# Tuning an antibody against prefoldin subunit 2

The starting design was an antibody Fv sitting on a mostly helical patch of prefoldin subunit 2, part of a chaperone complex. All structures and binding effects described here were predicted by computation, and none was measured.

Target sequence: MSNTSSGKGTKSKSNEEVFAGFQTLRNEQRQLANKISELEMDLNEHKIVIETLQAVEPKRKCFRMIGGVLVERTVAEILPELETNLERLPSAIQTLNEQLAHKGQEINDYIEKHDIRVQRGAQQPTEAPSQDSPNAKSNVLVASG

Starting design: VH: DVQLQESGPSLVKPSQTLSLTCSVTGDSISNGAWSWIRKFPGNRLEYMGYVSSEDYSKYNPSLKSRISITRDTSKNQYYLDLNSVTTEDTATYYCANKKLRYWGQGTLVTVSA VL: DIVLTQSPATLSVTPGNSVSLSCRASQSVSLLLHWYQQKSHESPRLLIKYANTLLSGIPSRFSGSGSGTDFTLSINSVETEDFGMYFCQQTKNGRWTFGGGTKLEIK

The two are predicted to dock like this:
Amino acid sequence: MSNTSSGKGTKSKSNEEVFAGFQTLRNEQRQLANKISELEMDLNEHKIVIETLQAVEPKRKCFRMIGGVLVERTVAEILPELETNLERLPSAIQTLNEQLAHKGQEINDYIEKHDIRVQRGAQQPTEAPSQDSPNAKSNVLVASG
Amino acid sequence: DVQLQESGPSLVKPSQTLSLTCSVTGDSISNGAWSWIRKFPGNRLEYMGYVSSEDYSKYNPSLKSRISITRDTSKNQYYLDLNSVTTEDTATYYCANKKLRYWGQGTLVTVSA
Amino acid sequence: DIVLTQSPATLSVTPGNSVSLSCRASQSVSLLLHWYQQKSHESPRLLIKYANTLLSGIPSRFSGSGSGTDFTLSINSVETEDFGMYFCQQTKNGRWTFGGGTKLEIK
């Protein structure tokens, strides 16, 4: 007897649009953070490999995987390429950190804007666990009220 | 722990060859590369060169015609020979691994008539 | 050759104060710049690799920053054991050069 469709209380497309927009921003934030972590690992690996190769005979042969093709190179050929990549990585990481900071502010602005409107009746009485997110899936939705 | 120690004469006459030995303990000189560096009066440091795998050495171009860095893996030692020295070669000479993480104490070599 | 210019040549400081030492390269060395300390009658001691990576065992009051052509070694709250010479060194393209040094002395 108590089995009411919870979906019926969900009002409008604007509630769903607010939730989807929030999830999109958070996904973008996560992707930026993951990319930064990947590049920081790459930077550290370049430092280690450069240090190792600087002690090796320049004519020593090595093999690299480039685009799925195994290519023979010498240390003398590889080392400048690695040094060039090392030079570029900090700038790329800095750019992504700036984007991540901007995304964090964008998320904060989104929360503030839609919490205020939901509170005044945008009117997503949501079952969100916290006050601001009406349709979060887990505990957040439970706290909405 | 890696230790390096320089040995050789403290006084060399002009036009002679300066010859120094670096003795290494705690690591095999077959691993990696091994360097000589010198510090002139007035605190200027100069990287002189290194020896690495059995057949490869690389030298500072300013010294190229006068310098030889060689090694003897059976003694775990490597060597500096600097030909035709002048008073301008007076310096403290250091051996170090190529990464410059482990250094010897340094030995002052004076070139004087 | 890549010339490394260190400034100032001498820096006098009272223990407890903080200082910054400059190293400028005549062309970009990427992050391939390293810092050494040398006290009187001692061999050089590597402090920082790759501009900002502090070696194990070096006090955390030391730090490095910069890339390309402009680099800084910073010492927060200088201690009496920190006085001595400081050198930068670049390792780009296998042609290694040192800066002229900065002498850190007690004021």
């Amino acid at each position: 007897m108590s089995n009411t469709s919870s979906g019926k209380g969900t009002k409008s497309k604007s509630n769903e649009e607010v939730f989807a927009g929030f999830q999109t921003l958070r996904n973008e934030q996560r992707q930026l953070a993951n990319k930064i972590s990947e590049l920081e690992m790459d930077l550290n690996e370049h430092k280690i490999v450069i240090e190792t190769l600087q002690a090796v005979e320049p004519k020593r042969k090595c093999f690299r995987m480039i685009g799925g093709v195994l290519v023979e190179r010498t240390v003398a050929e590889i080392l400048p390429e690695l040094e060039t990549n090392l030079e570029r990585l900090p700038s790329a990481i800095q750019t992504l950190n700036e984007q991540l900071a901007h995304k964090g502010q964008e998320i904060n602005d989104y929360i503030e804007k839609h919490d205020i409107r939901v509170q005044r009746g945008a009117q997503q009485p949501t079952e969100a666990p916290s006050q601001d997110s009406p349709n979060a899936k887990s505990n957040v939705l439970v706290a909405s009220g | 722990d890696v230790q390096l120690q320089e040995s050789g004469p403290s006084l060399v006459k002009p036009s002679q060859t300066l010859s120094l030995t670096c003795s290494v303990t705690g690591d095999s000189i077959s691993n990696g590369a091994w360097s000589w560096i010198r510090k002139f009066p007035g605190n200027r440091l100069e990287y002189m060169g290194y020896v690495s795998s059995e057949d490869y050495s690389k030298y500072n171009p300013s010294l190229k015609s006068r310098i030889s860095i060689t090694r003897d893996t059976s003694k775990n030692q490597y060597y500096l020979d600097l030909n035709s020295v002048t008073t301008e070669d007076t310096a403290t000479y250091y051996c170090a691994n190529k990464k410059l993480r482990y250094w010897g104490q340094g030995t002052l070599v004076t070139v004087s008539a | 050759d890549i010339v490394l210019t260190q400034s100032p040549a001498t820096l006098s400081v009272t223990p407890g104060n903080s200082v910054s030492l400059s190293c400028r390269a005549s062309q970009s060395v990427s992050l391939l710049l390293h810092w050494y300390q040398q006290k009187s009658h001692e061999s050089p001691r590597l402090l920082i690799k790759y501009a900002n990576t502090l070696l194990s065992g070096i006090p955390s009051r030391f730090s490095g920053s910069g890339s390309g052509t402009d680099f800084t070694l910073s010492i927060n709250s200088v201690e009496t054991e920190d006085f001595g010479m400081y050198f930068c060194q670049q390792t780009k393209n296998g042609r290694w050069t040192f800066g002229g040094g900065t002498k850190l002395e007690i004021k």

Residues are numbered sequentially along each chain, not by an antibody scheme.

Heavy-chain Tyr56 lay against Glu57 and Pro58 in a target loop, while heavy-chain Lys98 and Lys99 met the preceding helix at Glu51, Gln54 and Ala55. The light chain spanned two target helices: CDR-L2 faced Lys47, CDR-L1 covered the stretch from Glu83 to Pro90, and CDR-L3 reached both Gln54 and Glu83. Each candidate was made from the best design so far, called the parent.

Candidate 1. Heavy-chain Y56S replaced the CDR-H2 tyrosine resting on target Glu57 and Pro58 with a small serine. What it did, basically, was sharply reduce predicted binding. The model could not place the variant reliably, perhaps because the ring had been an important support against the target loop.

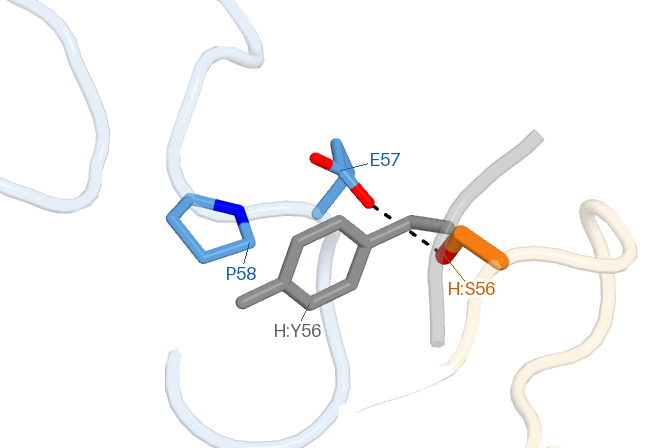
Heavy-chain Y56S beside target Glu57 and Pro58, with the old side chain gray, the new one orange and target residues blue. The close-ups each come from a single predicted structure, whose polar contacts are dashed; a bond that most other predictions lack is treated as absent in the text.

Candidate 2. Heavy-chain S52R put a long, positive arginine in CDR-H2, where serine had only grazed target Ala55. My read of the prediction: probably a large loss in affinity. No dependable binding arrangement emerged. Arginine may have been too bulky for a site so near the target.

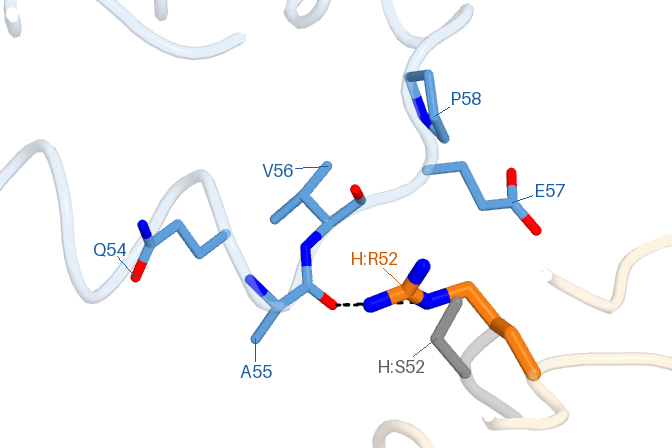
Heavy-chain S52R with target residues Gln54 through Pro58.

Candidate 3. Heavy-chain Y56I + light-chain S30H changed the tyrosine on target Glu57 and Pro58, along with a CDR-L1 serine that hydrogen-bonded to the backbone of target Glu87. The variant's modeled grip was far looser than before. Its placement was uncertain, and neither mutation could be blamed individually.

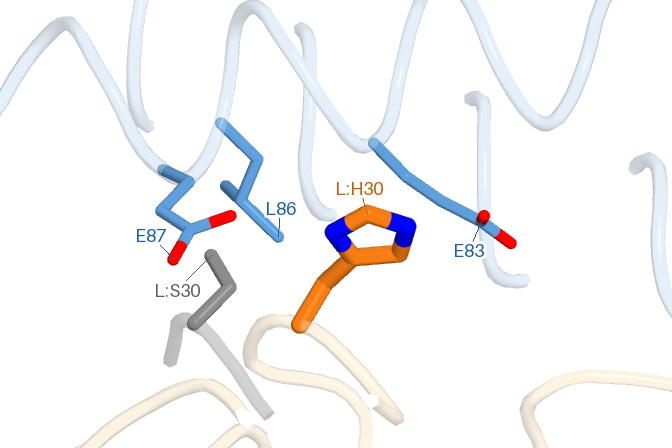
Light-chain S30H with target Glu83, Leu86 and Glu87.

Candidate 4. Heavy-chain K99Y + light-chain S28D replaced a CDR-H3 lysine lying against target Glu51 and a CDR-L1 serine hydrogen-bonded to target Glu87. The computed binding verdict was strongly unfavorable. There were no trustworthy contacts to inspect, but both mutations made the binder more negative beside a glutamate, so either could have worsened the charge match.

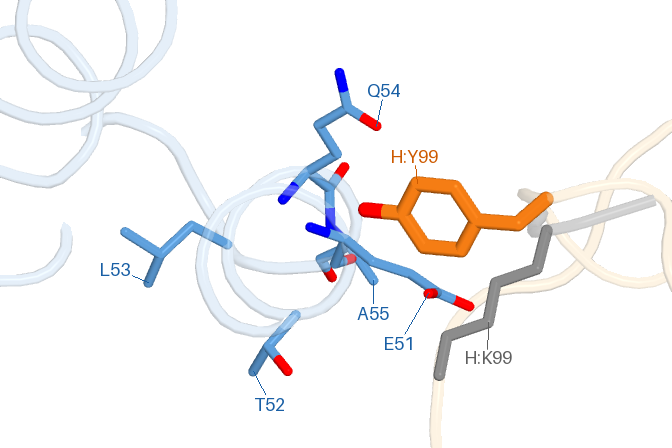
Heavy-chain K99Y, laid onto the parent's pose, with target residues Glu51 through Ala55.

Candidate 5. Light-chain L32W enlarged the CDR-L1 leucine nestled against target Glu83 and Leu86. Against the parent, the variant lost heavily on predicted affinity. The model found no convincing fit, possibly because tryptophan's double ring needed more room than the site offered.

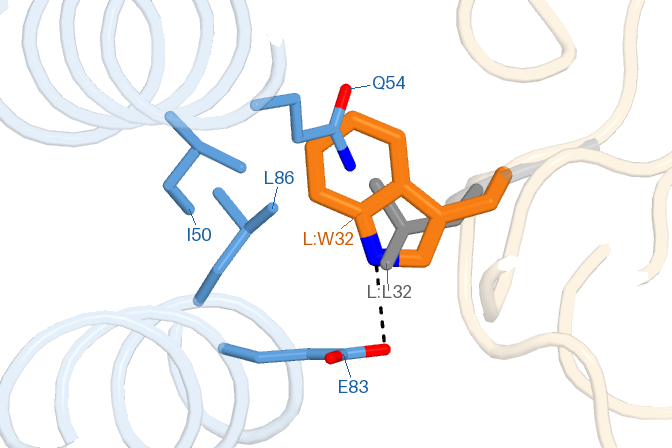
Light-chain L32W with target Ile50, Gln54, Glu83 and Leu86.

Candidate 6. Heavy-chain K58G removed a CDR-H2 lysine side chain that had no lasting contact with the target. When it was modeled, the complex was stabilized, and this variant became the parent. Glycine made no consistent contact either, so the contacts did not explain the gain.

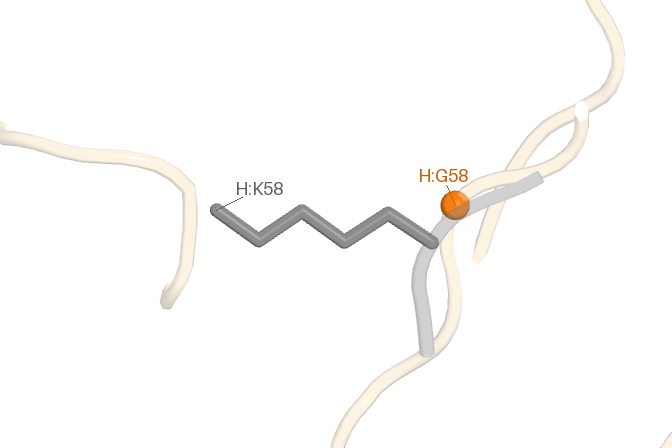
Heavy-chain K58G, with no target residue close enough to draw.

Candidate 7. Light-chain L32F swapped the leucine on target Glu83 and Leu86 for phenylalanine. Its basic effect was to cut predicted binding steeply, leaving the antibody's position in doubt. With tryptophan also faring badly, the site seemed to suit a compact, branched side chain better than a rigid aromatic one.

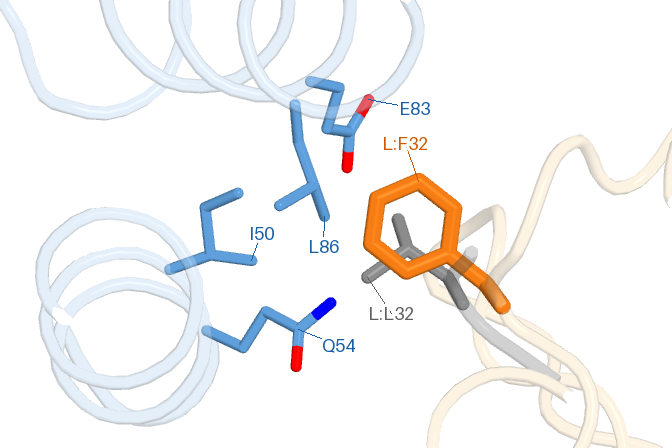
Light-chain L32F with target Ile50, Gln54, Glu83 and Leu86.

Candidate 8. Light-chain T53E + N93S changed a CDR-L2 threonine hydrogen-bonded to target Lys47 and a CDR-L3 asparagine whose backbone bonded to target Glu83. Here's my read on the modeled pair: probably a gain in affinity. Both mutations were carried forward. Light-chain Glu53 lay against Lys47 and formed a salt bridge with it, while light-chain Ser93 kept the backbone bond and added a side-chain hydrogen bond to Glu83. Light-chain Tyr50 also picked up a hydrogen bond to target Glu51. Better polar pairing likely helped, though the credit could not be divided between the mutations.

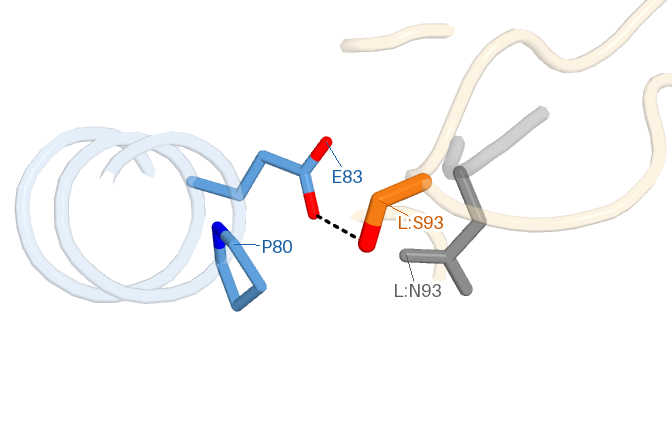
Light-chain N93S with target Pro80 and Glu83.

Candidate 9. Heavy-chain Y56Q exchanged the ring on target Glu57 and Pro58 for a flexible amide. The variant's predicted grip was looser than the parent's. Glutamine still touched Glu57 but no longer Pro58, and light-chain Tyr50 lost its bond to target Glu51. Aromatic rings stack well on proline, which may be what glutamine could not reproduce.

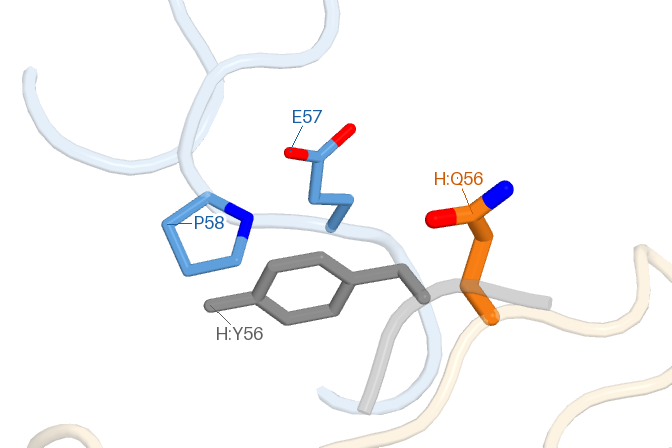
Heavy-chain Y56Q with target Glu57 and Pro58.

Candidate 10. Heavy-chain S52N modestly lengthened the serine that brushed target Ala55. Here the computed verdict was favorable, and the variant became the parent. Asparagine hydrogen-bonded to the backbone of Ala55. It was apparently long enough to reach, without the bulk of arginine.

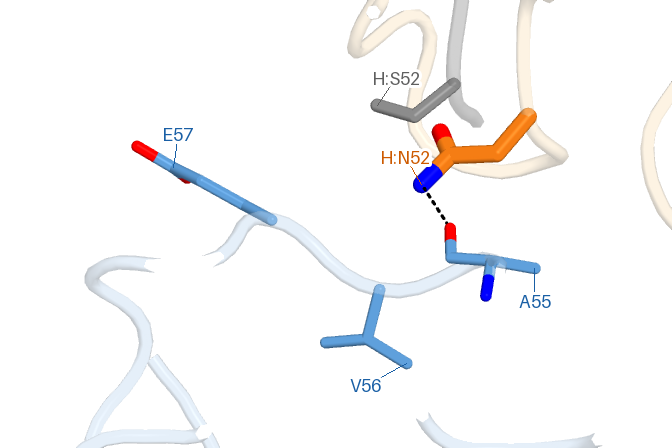
Heavy-chain S52N with target Ala55, Val56 and Glu57.

Candidate 11. Light-chain T91S trimmed a methyl group from a CDR-L3 threonine whose backbone hydrogen-bonded to target Gln54. The variant tied with the parent on predicted affinity and was not kept. The bond survived, probably because it did not involve the side chain. Light-chain Trp96 lost its contact with Gln54 at no evident cost.

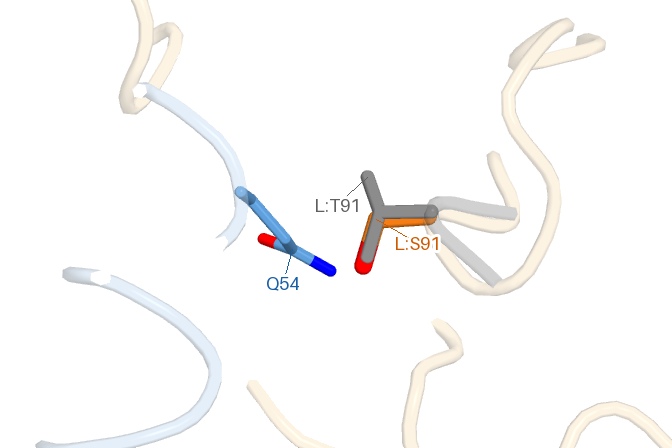
Light-chain T91S with target Gln54.

Candidate 12. Heavy-chain D55G removed a CDR-H2 aspartate that did not consistently touch the target. In the model, the stability of the complex was essentially unaffected, and the parent stayed. Glycine did not engage the target either, suggesting that little depended on this side chain.

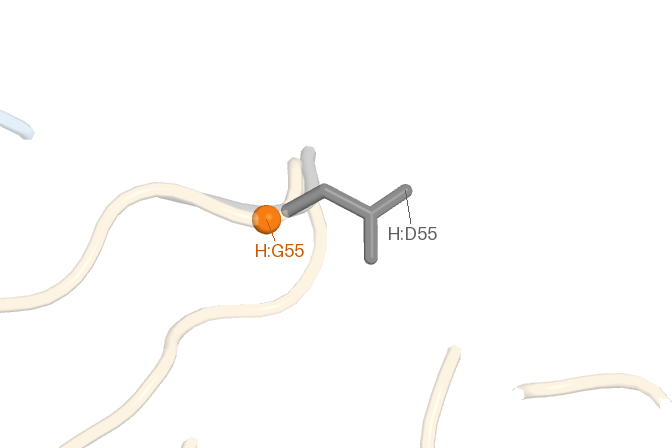
Heavy-chain D55G, with no target residue near enough to show.

Candidate 13. Light-chain R95K traded one positive residue for another at a CDR-L3 position with no regular target contact. What it did, basically, was leave expected binding as it was, so the parent was retained. Lysine also found no partner, and preserving the charge presumably disturbed little.

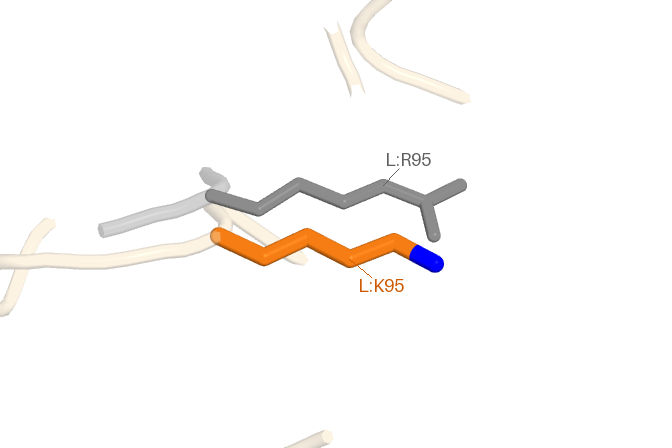
Light-chain R95K, with no target residue within drawing distance.

Candidate 14. Heavy-chain Y56R put a positive charge in place of the tyrosine on target Glu57 and Pro58. I read this prediction as a probable loss in affinity. Arginine formed a salt bridge with Glu57 but gave up the ring's packing, and heavy-chain Tyr50 and Lys98 both lost contact with target Ala55. The charge pair apparently could not repay those losses.

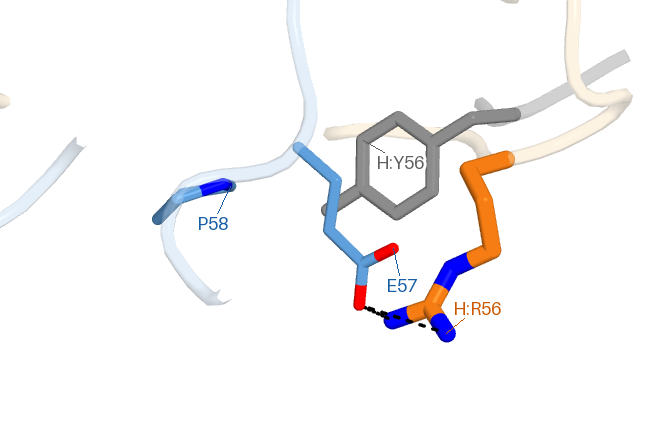
Heavy-chain Y56R with target Glu57 and Pro58.

Candidate 15. Light-chain Y50T shrank the CDR-L2 tyrosine leaning on target Lys47. The modeled grip was about as tight as before, and the parent was unchanged. Threonine still rested against Lys47, so that contact did not seem to require a ring.

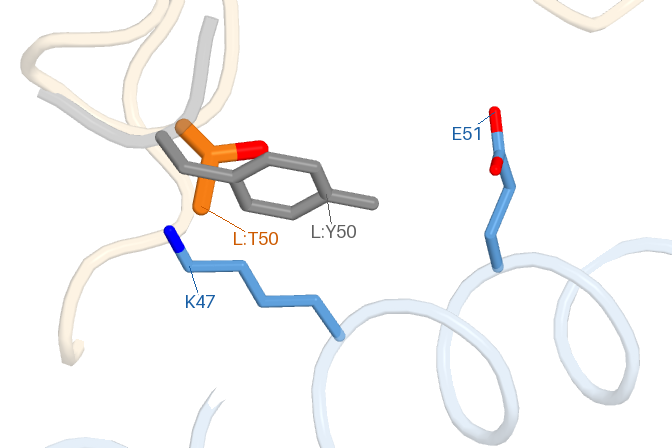
Light-chain Y50T with target Lys47 and Glu51.

The best design overall was candidate 10, carrying heavy-chain S52N + K58G and light-chain T53E + N93S. It was predicted to bind far better than the starting design, with moderate confidence in the modeled interface.

Final design: VH: DVQLQESGPSLVKPSQTLSLTCSVTGDSISNGAWSWIRKFPGNRLEYMGYVNSEDYSGYNPSLKSRISITRDTSKNQYYLDLNSVTTEDTATYYCANKKLRYWGQGTLVTVSA VL: DIVLTQSPATLSVTPGNSVSLSCRASQSVSLLLHWYQQKSHESPRLLIKYANELLSGIPSRFSGSGSGTDFTLSINSVETEDFGMYFCQQTKSGRWTFGGGTKLEIK

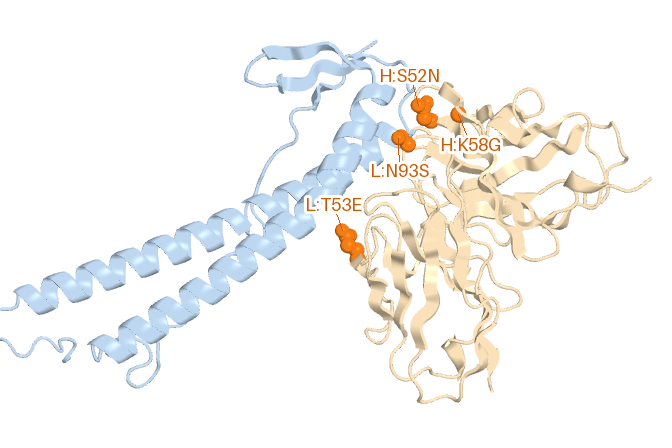
The whole final complex, with the target pale blue, the binder pale orange and the side chains that differ from the start as orange spheres.

So what does this target want from a binder? For packing, the predictions favored an aromatic ring at heavy-chain 56, against target Glu57 and Pro58, and leucine at light-chain 32, against target Glu83 and Leu86. For polar contacts, they favored asparagine at heavy-chain 52, reaching the backbone of target Ala55. Light-chain Glu53 and Ser93, facing target Lys47 and Glu83 respectively, were favored as a pair. Glycine at heavy-chain 58 also helped, for reasons that remained unclear.

Other contacts filled out the final model without being tested individually. Light-chain Ser28 and Ser30 hydrogen-bonded to target Glu87, light-chain Leu31 covered target Leu86 and Pro90, heavy-chain Lys99 lay on target Glu51, and heavy-chain Glu54 formed a salt bridge with target Arg60.

The predictions argued against giving up heavy-chain Tyr56, even for a salt bridge, and against aromatics at light-chain 32 or arginine at heavy-chain 52. More tentatively, they discouraged making the binder more negative beside target Glu51 and Glu87.